Designing a minibinder for an acidic patch on a cupin protein

A surface crowded with aspartate and glutamate is comfortable in water. Any binder that covers it must repay those carboxylates for the water they lose, and flexible loops make them awkward to meet precisely. Such is the site on our target, a cupin type-2 domain-containing protein, and we approach it with a helical minibinder of 87 residues. Every structure and outcome here is computed, with no binding measured in the lab.

Target sequence: MLLPADAPSDDMGYHKIDPEDLPETEDYPCDRQGISDAAELHALHAATYEMAPGEELSRTYHYHETREELFYVLEGTLHVETPDGVFMVAADEVFVAEPESPHRAHNPDDADESVTVLGVGAPPTDIARPYDPDT

Starting binder: SLDETIERFKQKAKAALKAAVKYYEAGEYKAAKKAEKLYRRKARAYIRLFKRRYGLTWAEYQELRAIAEQGKIGEVKKAVEEKVESQ

In silico complex, binder last:
Amino acid sequence: MLLPADAPSDDMGYHKIDPEDLPETEDYPCDRQGISDAAELHALHAATYEMAPGEELSRTYHYHETREELFYVLEGTLHVETPDGVFMVAADEVFVAEPESPHRAHNPDDADESVTVLGVGAPPTDIARPYDPDT
Amino acid sequence: SLDETIERFKQKAKAALKAAVKYYEAGEYKAAKKAEKLYRRKARAYIRLFKRRYGLTWAEYQELRAIAEQGKIGEVKKAVEEKVESQ
């Protein structure tokens, strides 16, 4: 016996999500869709980010005290500014920020393409701390 | 330049739309839907770039789009030129 693909799964914790069906995050520096919010996840944060040239993945150059962050690049080349220099992360590559690792992920103004990223972080609620690279 | 980037994204959106229509007419409905999603992503990026170029709010952009849909392209060009000059 095979269940239809659209069978109810209210009693099980499975979700199939197309980010294009999710609402955009208002007043965000790029086009962000919240996956973990839609799935009501409690242990991790997950979202997709689409950055046109000149847009940013996050509101600030920042770090987290305890959160681990992972950015899988789906399209384009993500530029990540860090105190150790700039990383260029190509499609199908991953950038990982450990706790207390300042970074600013973005798509530069002179890019030819959008940058699309799947971002995952845990714990989901650790507040971003601003970092001033010129101090 | 930002003007060149805006034009490039406009062409990316147009190309994606043409692909979606071509797939739909060929009965390739999964491919057509995928191309339509790409169109929407590129169109949204184009709008964000356009708004940034001319310092437009969403409401101002919608107003200009409505004027352009009436075929009044000269009025749109005048309005965006005035917006830039006032900044």

At the start, the binder's T5, R8 and F9 on helix 1 face the target's loops around P53 and D112. Helix 2 runs across the acidic patch, presenting K37, R41, K42, R44, R48, L49 and R52. Each trial makes one or more substitutions in the current lead, the best design so far, and is compared with it.

1. Q: What do K22A, A59K and E69K do together? A: The ranking is essentially unchanged, so the starting design stays. Binder position 22 on helix 1 and positions 59 and 69 on helix 3 make no lasting target contact before or after. Elsewhere, the binder's R41 gains a salt bridge to target E50 while its R8 loses one to target D112.

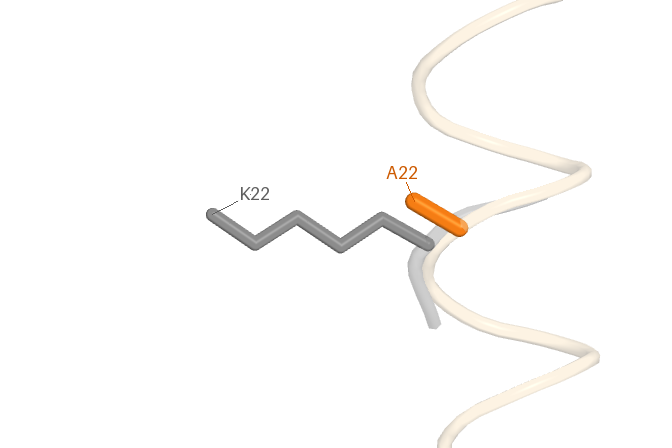
K22A, with no target residue near enough to draw; in the close-ups, old side chains are gray, new ones orange and target residues blue. Dashes in these pictures mark polar contacts in a single prediction; some don't hold up in repeat predictions, and the text doesn't count them.

2. Q: How does R40K, on helix 2, compare? A: The predicted effect is neutral, and R40 is retained. The arginine only grazes target E20, and the shorter lysine has no consistent partner. In this pose there seems to be little to lose.

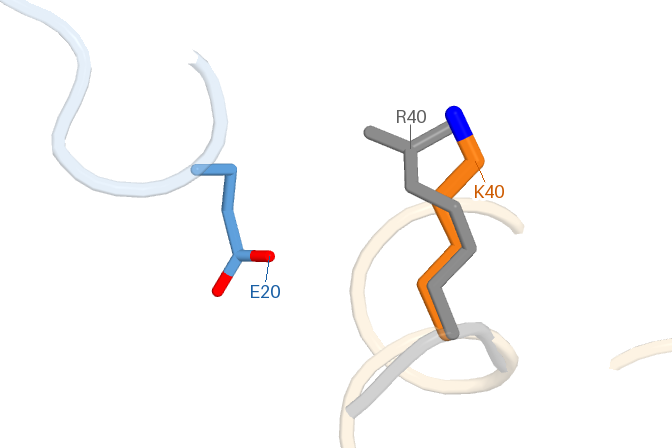
R40K beside target E20.

3. Q: What happens with T5S on helix 1? A: It ranks about level with the current lead and is not adopted. Threonine rests against target P53, whereas serine, a methyl group smaller, only brushes P53, D109 and A111. That snugger fit appears to add little.

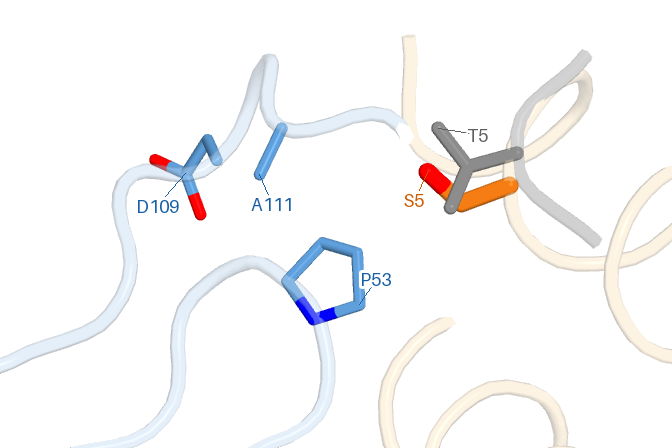
T5S with target P53, D109 and A111.

4. Q: How do K37R, R41Y and R52M fare as a set? A: Predicted affinity is far lower, and the binder cannot be placed reliably. In the current lead, these helix 2 residues form salt bridges from K37 to target D18 and from R41 to target E20, while R52 hydrogen-bonds to the backbone of target P53 and G54. Losing two guanidinium groups is a plausible cause, but the substitutions cannot be separated here.

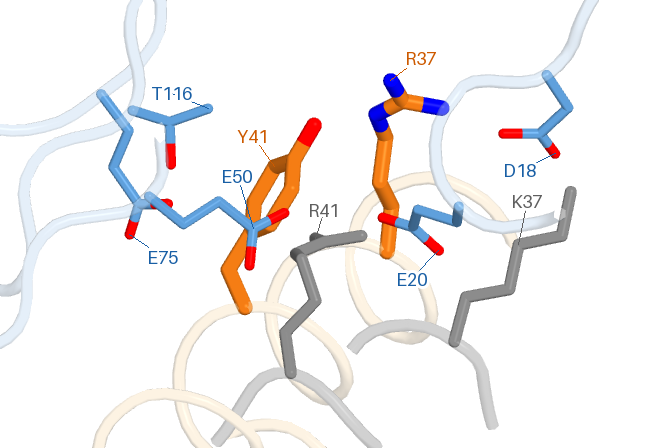
R41Y and K37R with target D18, E20, E50, E75 and T116.

5. Q: What comes of R8K, R41Q and R44Y? A: The predicted effect is strongly negative, with no trustworthy bound structure. In the current lead, R8 pairs with target D112, R41 with E20, and R44 with E20, E24 and D31. Glutamine and tyrosine can donate hydrogen bonds but cannot balance a carboxylate's charge, which may explain the result, though the blame cannot be pinned on one position.

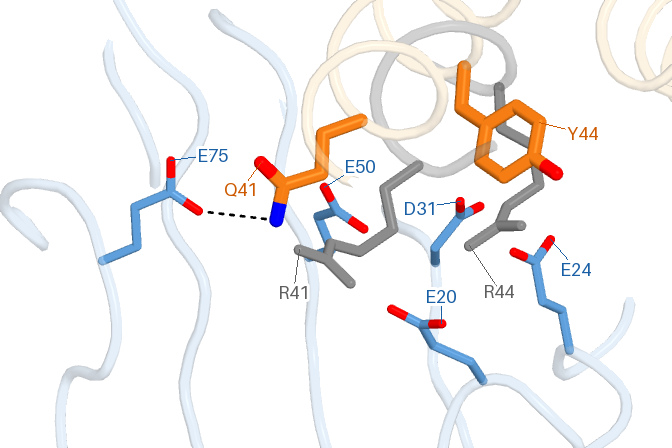
R41Q and R44Y with target E20, E24, D31, E50 and E75.

6. Q: What about K18E, K33R and Q62K, one on each helix? A: This variant ranks far higher and becomes the current lead, carrying all three substitutions forward. None of these positions holds a contact with the target, before or after. The differences lie elsewhere: the binder's R40 settles against target E20, R41 gives up its packing there and forms a salt bridge to target E50, and R44 lies closer along target E24. The arginines may now be better distributed, but the contacts do not reveal which substitution brings that about, or how.

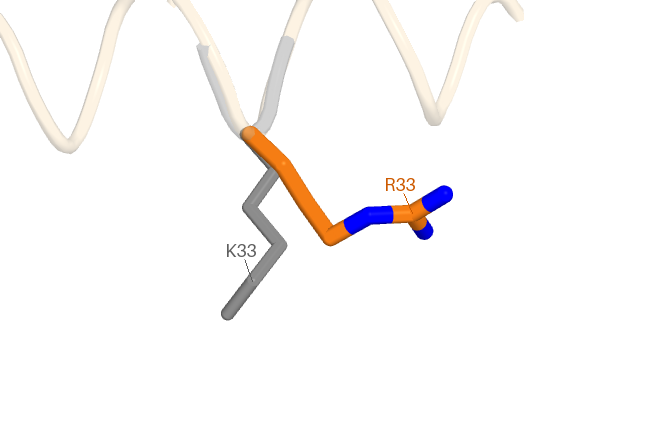
K33R, with no target residue within drawing distance.

7. Q: What does A45G do in helix 2? A: Predicted affinity is lower, so alanine stays. Its methyl group lightly touches target A52, and glycine makes no persistent contact. The binder's F9 also loses its packing with target E113, and R52 its salt bridge to target D109. Glycine favors helices less than alanine does, so it may loosen this central stretch.

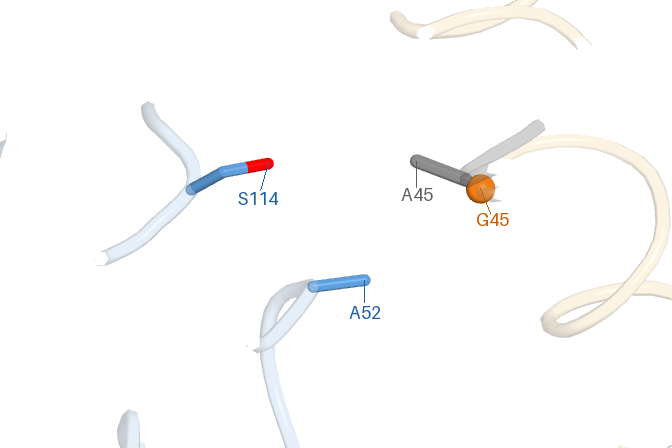
A45G near target A52 and S114.

8. Q: And the combination of L17H, A45G and E69K? A: It ranks lower and is set aside. Binder position 17 stays clear of the target, G45 skims target A52 and S114, and K69 just reaches target E20. The binder's R41 gains contacts with target E75 and S114, but its K12 and K37 lose salt bridges to target E113 and D18. A45G is the natural suspect given trial 7, although the other two are not isolated here.

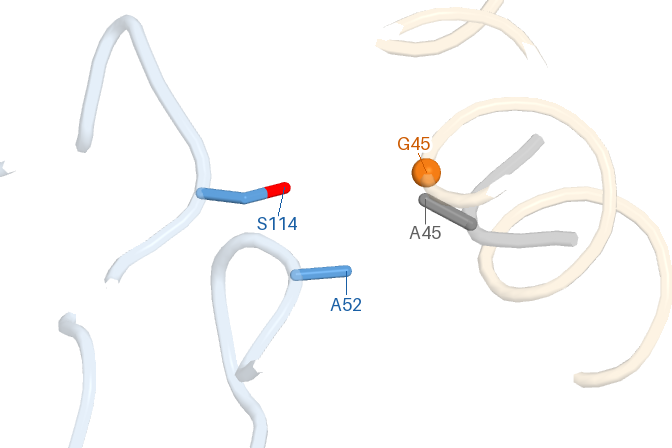
A45G with target A52 and S114.

9. Q: What follows from T5R, L49F and R65Q? A: The predicted effect is large and negative, and the current lead is kept. R5 still lies against target P53 and F49 against target A52, while on helix 3 the salt bridge from position 65 to target E24 gives way to a hydrogen bond. The whole binder shifts, parting its F9 from target E113 and its R40 from target E20. Bulkier side chains may wedge it out of place, or the lost charge may matter; this trial cannot distinguish the two.

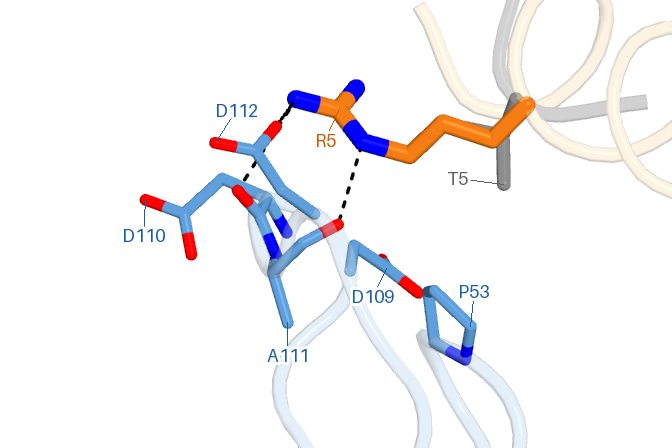
T5R with target P53, D109, D110, A111 and D112.

10. Q: How does A59E, on helix 3, turn out? A: The variant ranks lower and is dropped. Neither side chain maintains a target contact, so the contacts offer no explanation. Long-range repulsion from the acidic target is possible, and would fit lysine being tolerated here in trial 1. It is no general rule, since the set adopted in trial 6 also adds a glutamate.

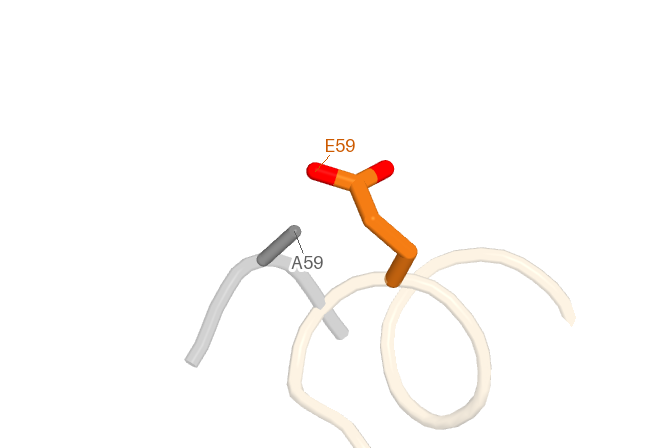
A59E, with no target residue close enough to show.

11. Q: What is the effect of F9R on helix 1? A: Predicted affinity falls steeply, and no dependable pose emerges. The phenylalanine ring nestles against target P53, E113 and S114. Arginine might seem a good partner for E113, but the likely need here is a broad nonpolar face against the proline, which a flexible, charged side chain supplies poorly. F9 stays.

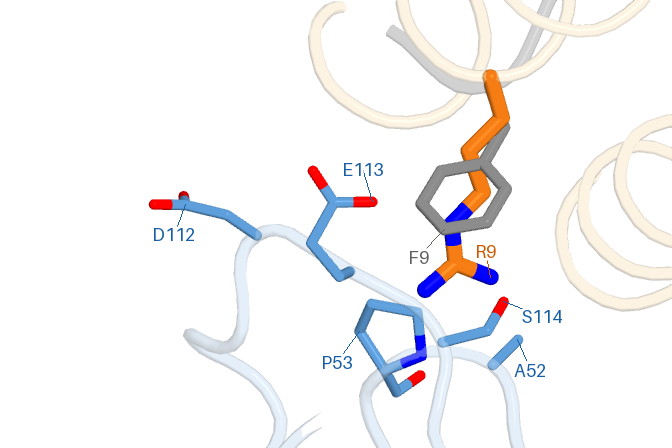
F9R laid onto the earlier design's pose, with target A52, P53, D112, E113 and S114.

12. Q: Where do T5L, R40K and R41N leave the design? A: It ranks far lower, and none is kept. L5 preserves the contact with target P53, but K40 only grazes target E20, where R40 now forms a salt bridge. R41 bridges to target E50 and E75 and hydrogen-bonds to T116, whereas the short, neutral asparagine manages only a hydrogen bond to E50. The binder's R44 also lets go of target E24. The weakened charge network is the probable cause, and R40K, neutral in trial 2, has more to lose in this background.

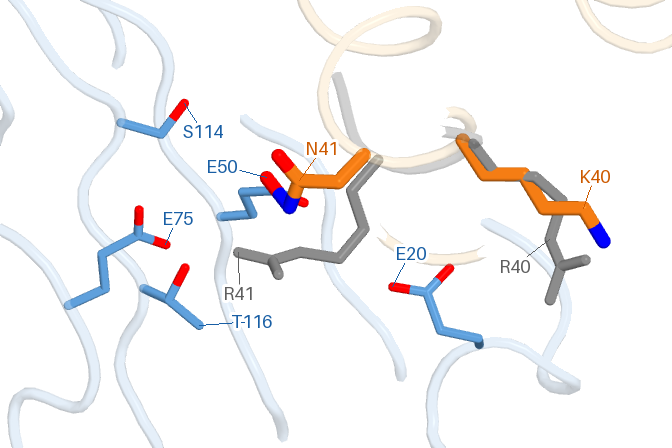
R41N and R40K with target E20, E50, E75, S114 and T116.

13. Q: What does R44A do on its own? A: The predicted effect is negative, so R44 remains. From helix 2, this arginine forms salt bridges with target E20, E24 and D31, all beyond alanine's reach. The binder's R41 takes over from R40 in lying against E20. Such neighboring arginines may cushion the loss, which is clear but smaller than so many broken contacts might suggest.

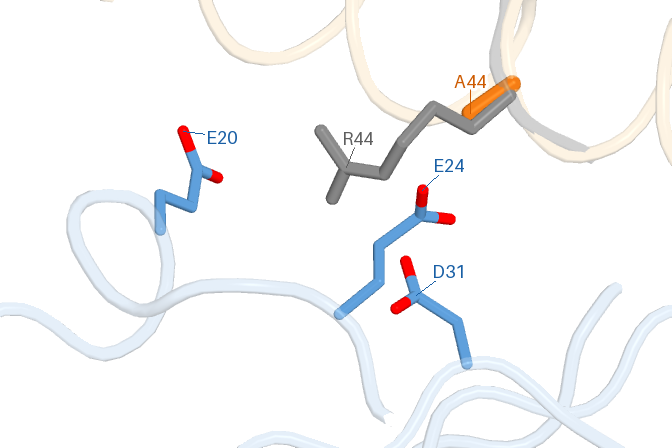
R44A with target E20, E24 and D31.

14. Q: How does R52M fare alone? A: Predicted affinity is much lower, and the model finds no convincing placement. The binder's R52 donates hydrogen bonds to the backbone of target P53 and G54 and forms a salt bridge with D109. Methionine is long too, but can do neither, so the guanidinium group seems essential to holding this loop. R52 is kept, and its loss could be enough to account for trial 4.

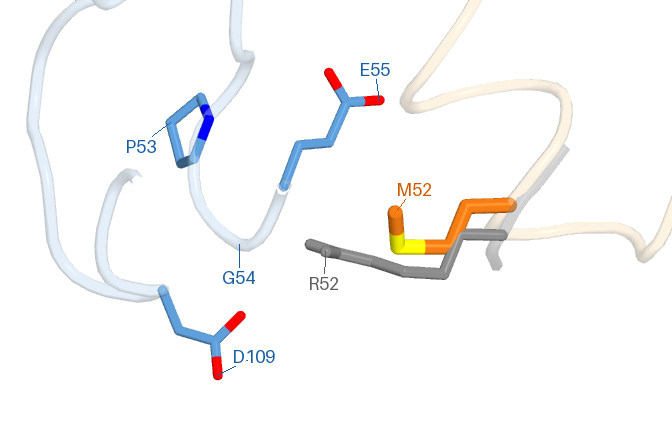
R52M laid onto the earlier design's pose, with target P53, G54, E55 and D109.

15. Q: What happens with R40A? A: The variant ranks far below the current lead and is discarded. Alanine keeps only a glancing touch with target E20, in place of arginine's close fit and salt bridge. Farther away, the binder's R52 loses its bridge to target D109, W58 its packing with target E26, and Y61 its hydrogen bond to target E24. Though marginal in the starting design, R40 now appears to steady the wider interface.

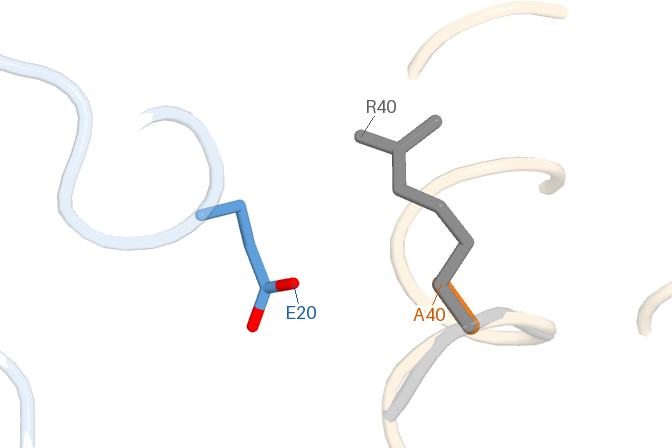
R40A next to target E20.

16. Q: What do R8F, R52H and Y61N do together? A: The predicted effect is severely negative, leaving the bound pose uncertain and the current lead in place. The binder's R8 normally hydrogen-bonds to the backbone of target A111 and D112, R52 holds the target's P53 loop, and Y61 lies along target E24 and hydrogen-bonds to it. Phenylalanine has no side-chain donor, and histidine and asparagine are shorter than what they replace. Trial 14 makes R52H a suspect, but all three could contribute.

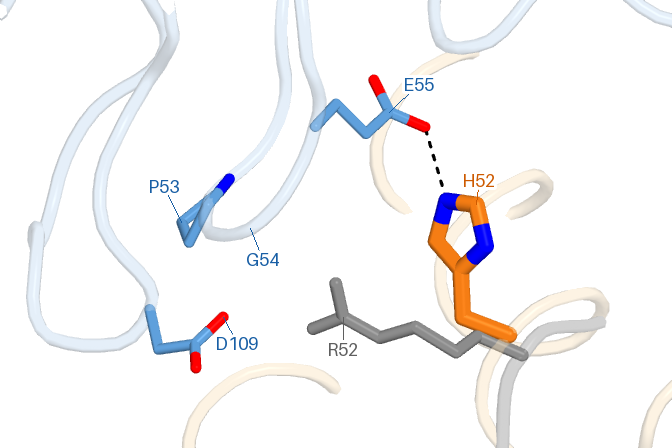
R52H with target P53, G54, E55 and D109.

17. Q: What does L17H, on helix 1, do by itself? A: Predicted affinity is higher, and this becomes the current lead. Neither leucine nor histidine stays in contact with the target, so the interface does not explain the gain; an indirect effect on the helix bundle is one possibility. The result also suggests that L17H is not what pulls trial 8 down.

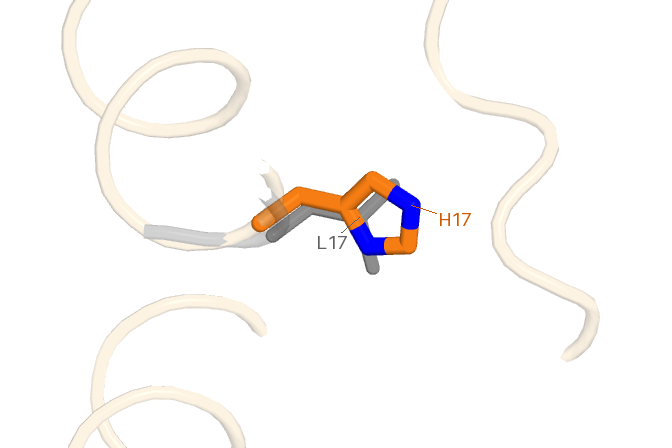
L17H, with no target residue near enough to be drawn.

The design from trial 17 is the best overall. It carries L17H, K18E, K33R and Q62K, ranks far higher than the start and has a confidently predicted interface, although none of the four substituted residues contacts the target consistently.

Final binder: SLDETIERFKQKAKAAHEAAVKYYEAGEYKAARKAEKLYRRKARAYIRLFKRRYGLTWAEYKELRAIAEQGKIGEVKKAVEEKVESQ

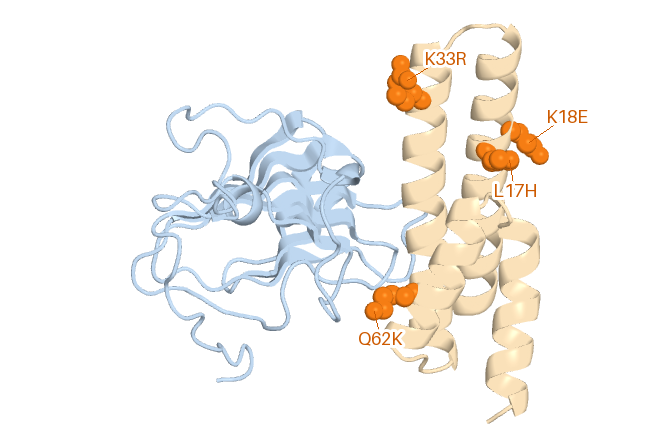
The final complex, with the target in pale blue, the binder in pale orange and side chains that differ from the start as orange spheres.

What does this target want from a binder? The predictions favor long, positively charged side chains along helix 2. Single substitutions support R40 against target E20, R44 among target E20, E24 and D31, and R52 at the backbone of target P53 and G54. The binder's R41 serves target E50, E75 and T116, and every variant lacking it ranks far lower, though always with other changes. Its K37, K42, R48 and K51 add modelled salt bridges that are not tested individually.

On helix 1, the predictions favor the aromatic F9 against target P53, while position 5 accepts threonine or serine. The binder's R8 and K12 meet the target's A111 to E113 loop, and W58, Y61 and R65 on helix 3 gather around target E24, although their separate contributions are unknown.

The predictions argue against removing the central arginines, putting arginine at binder position 9, glycine at 45 or glutamate at 59, and they suggest caution with bulk at 5 and 49. They favor preserving the contact residues while exploring positions away from the interface, where all of the predicted gains here arise.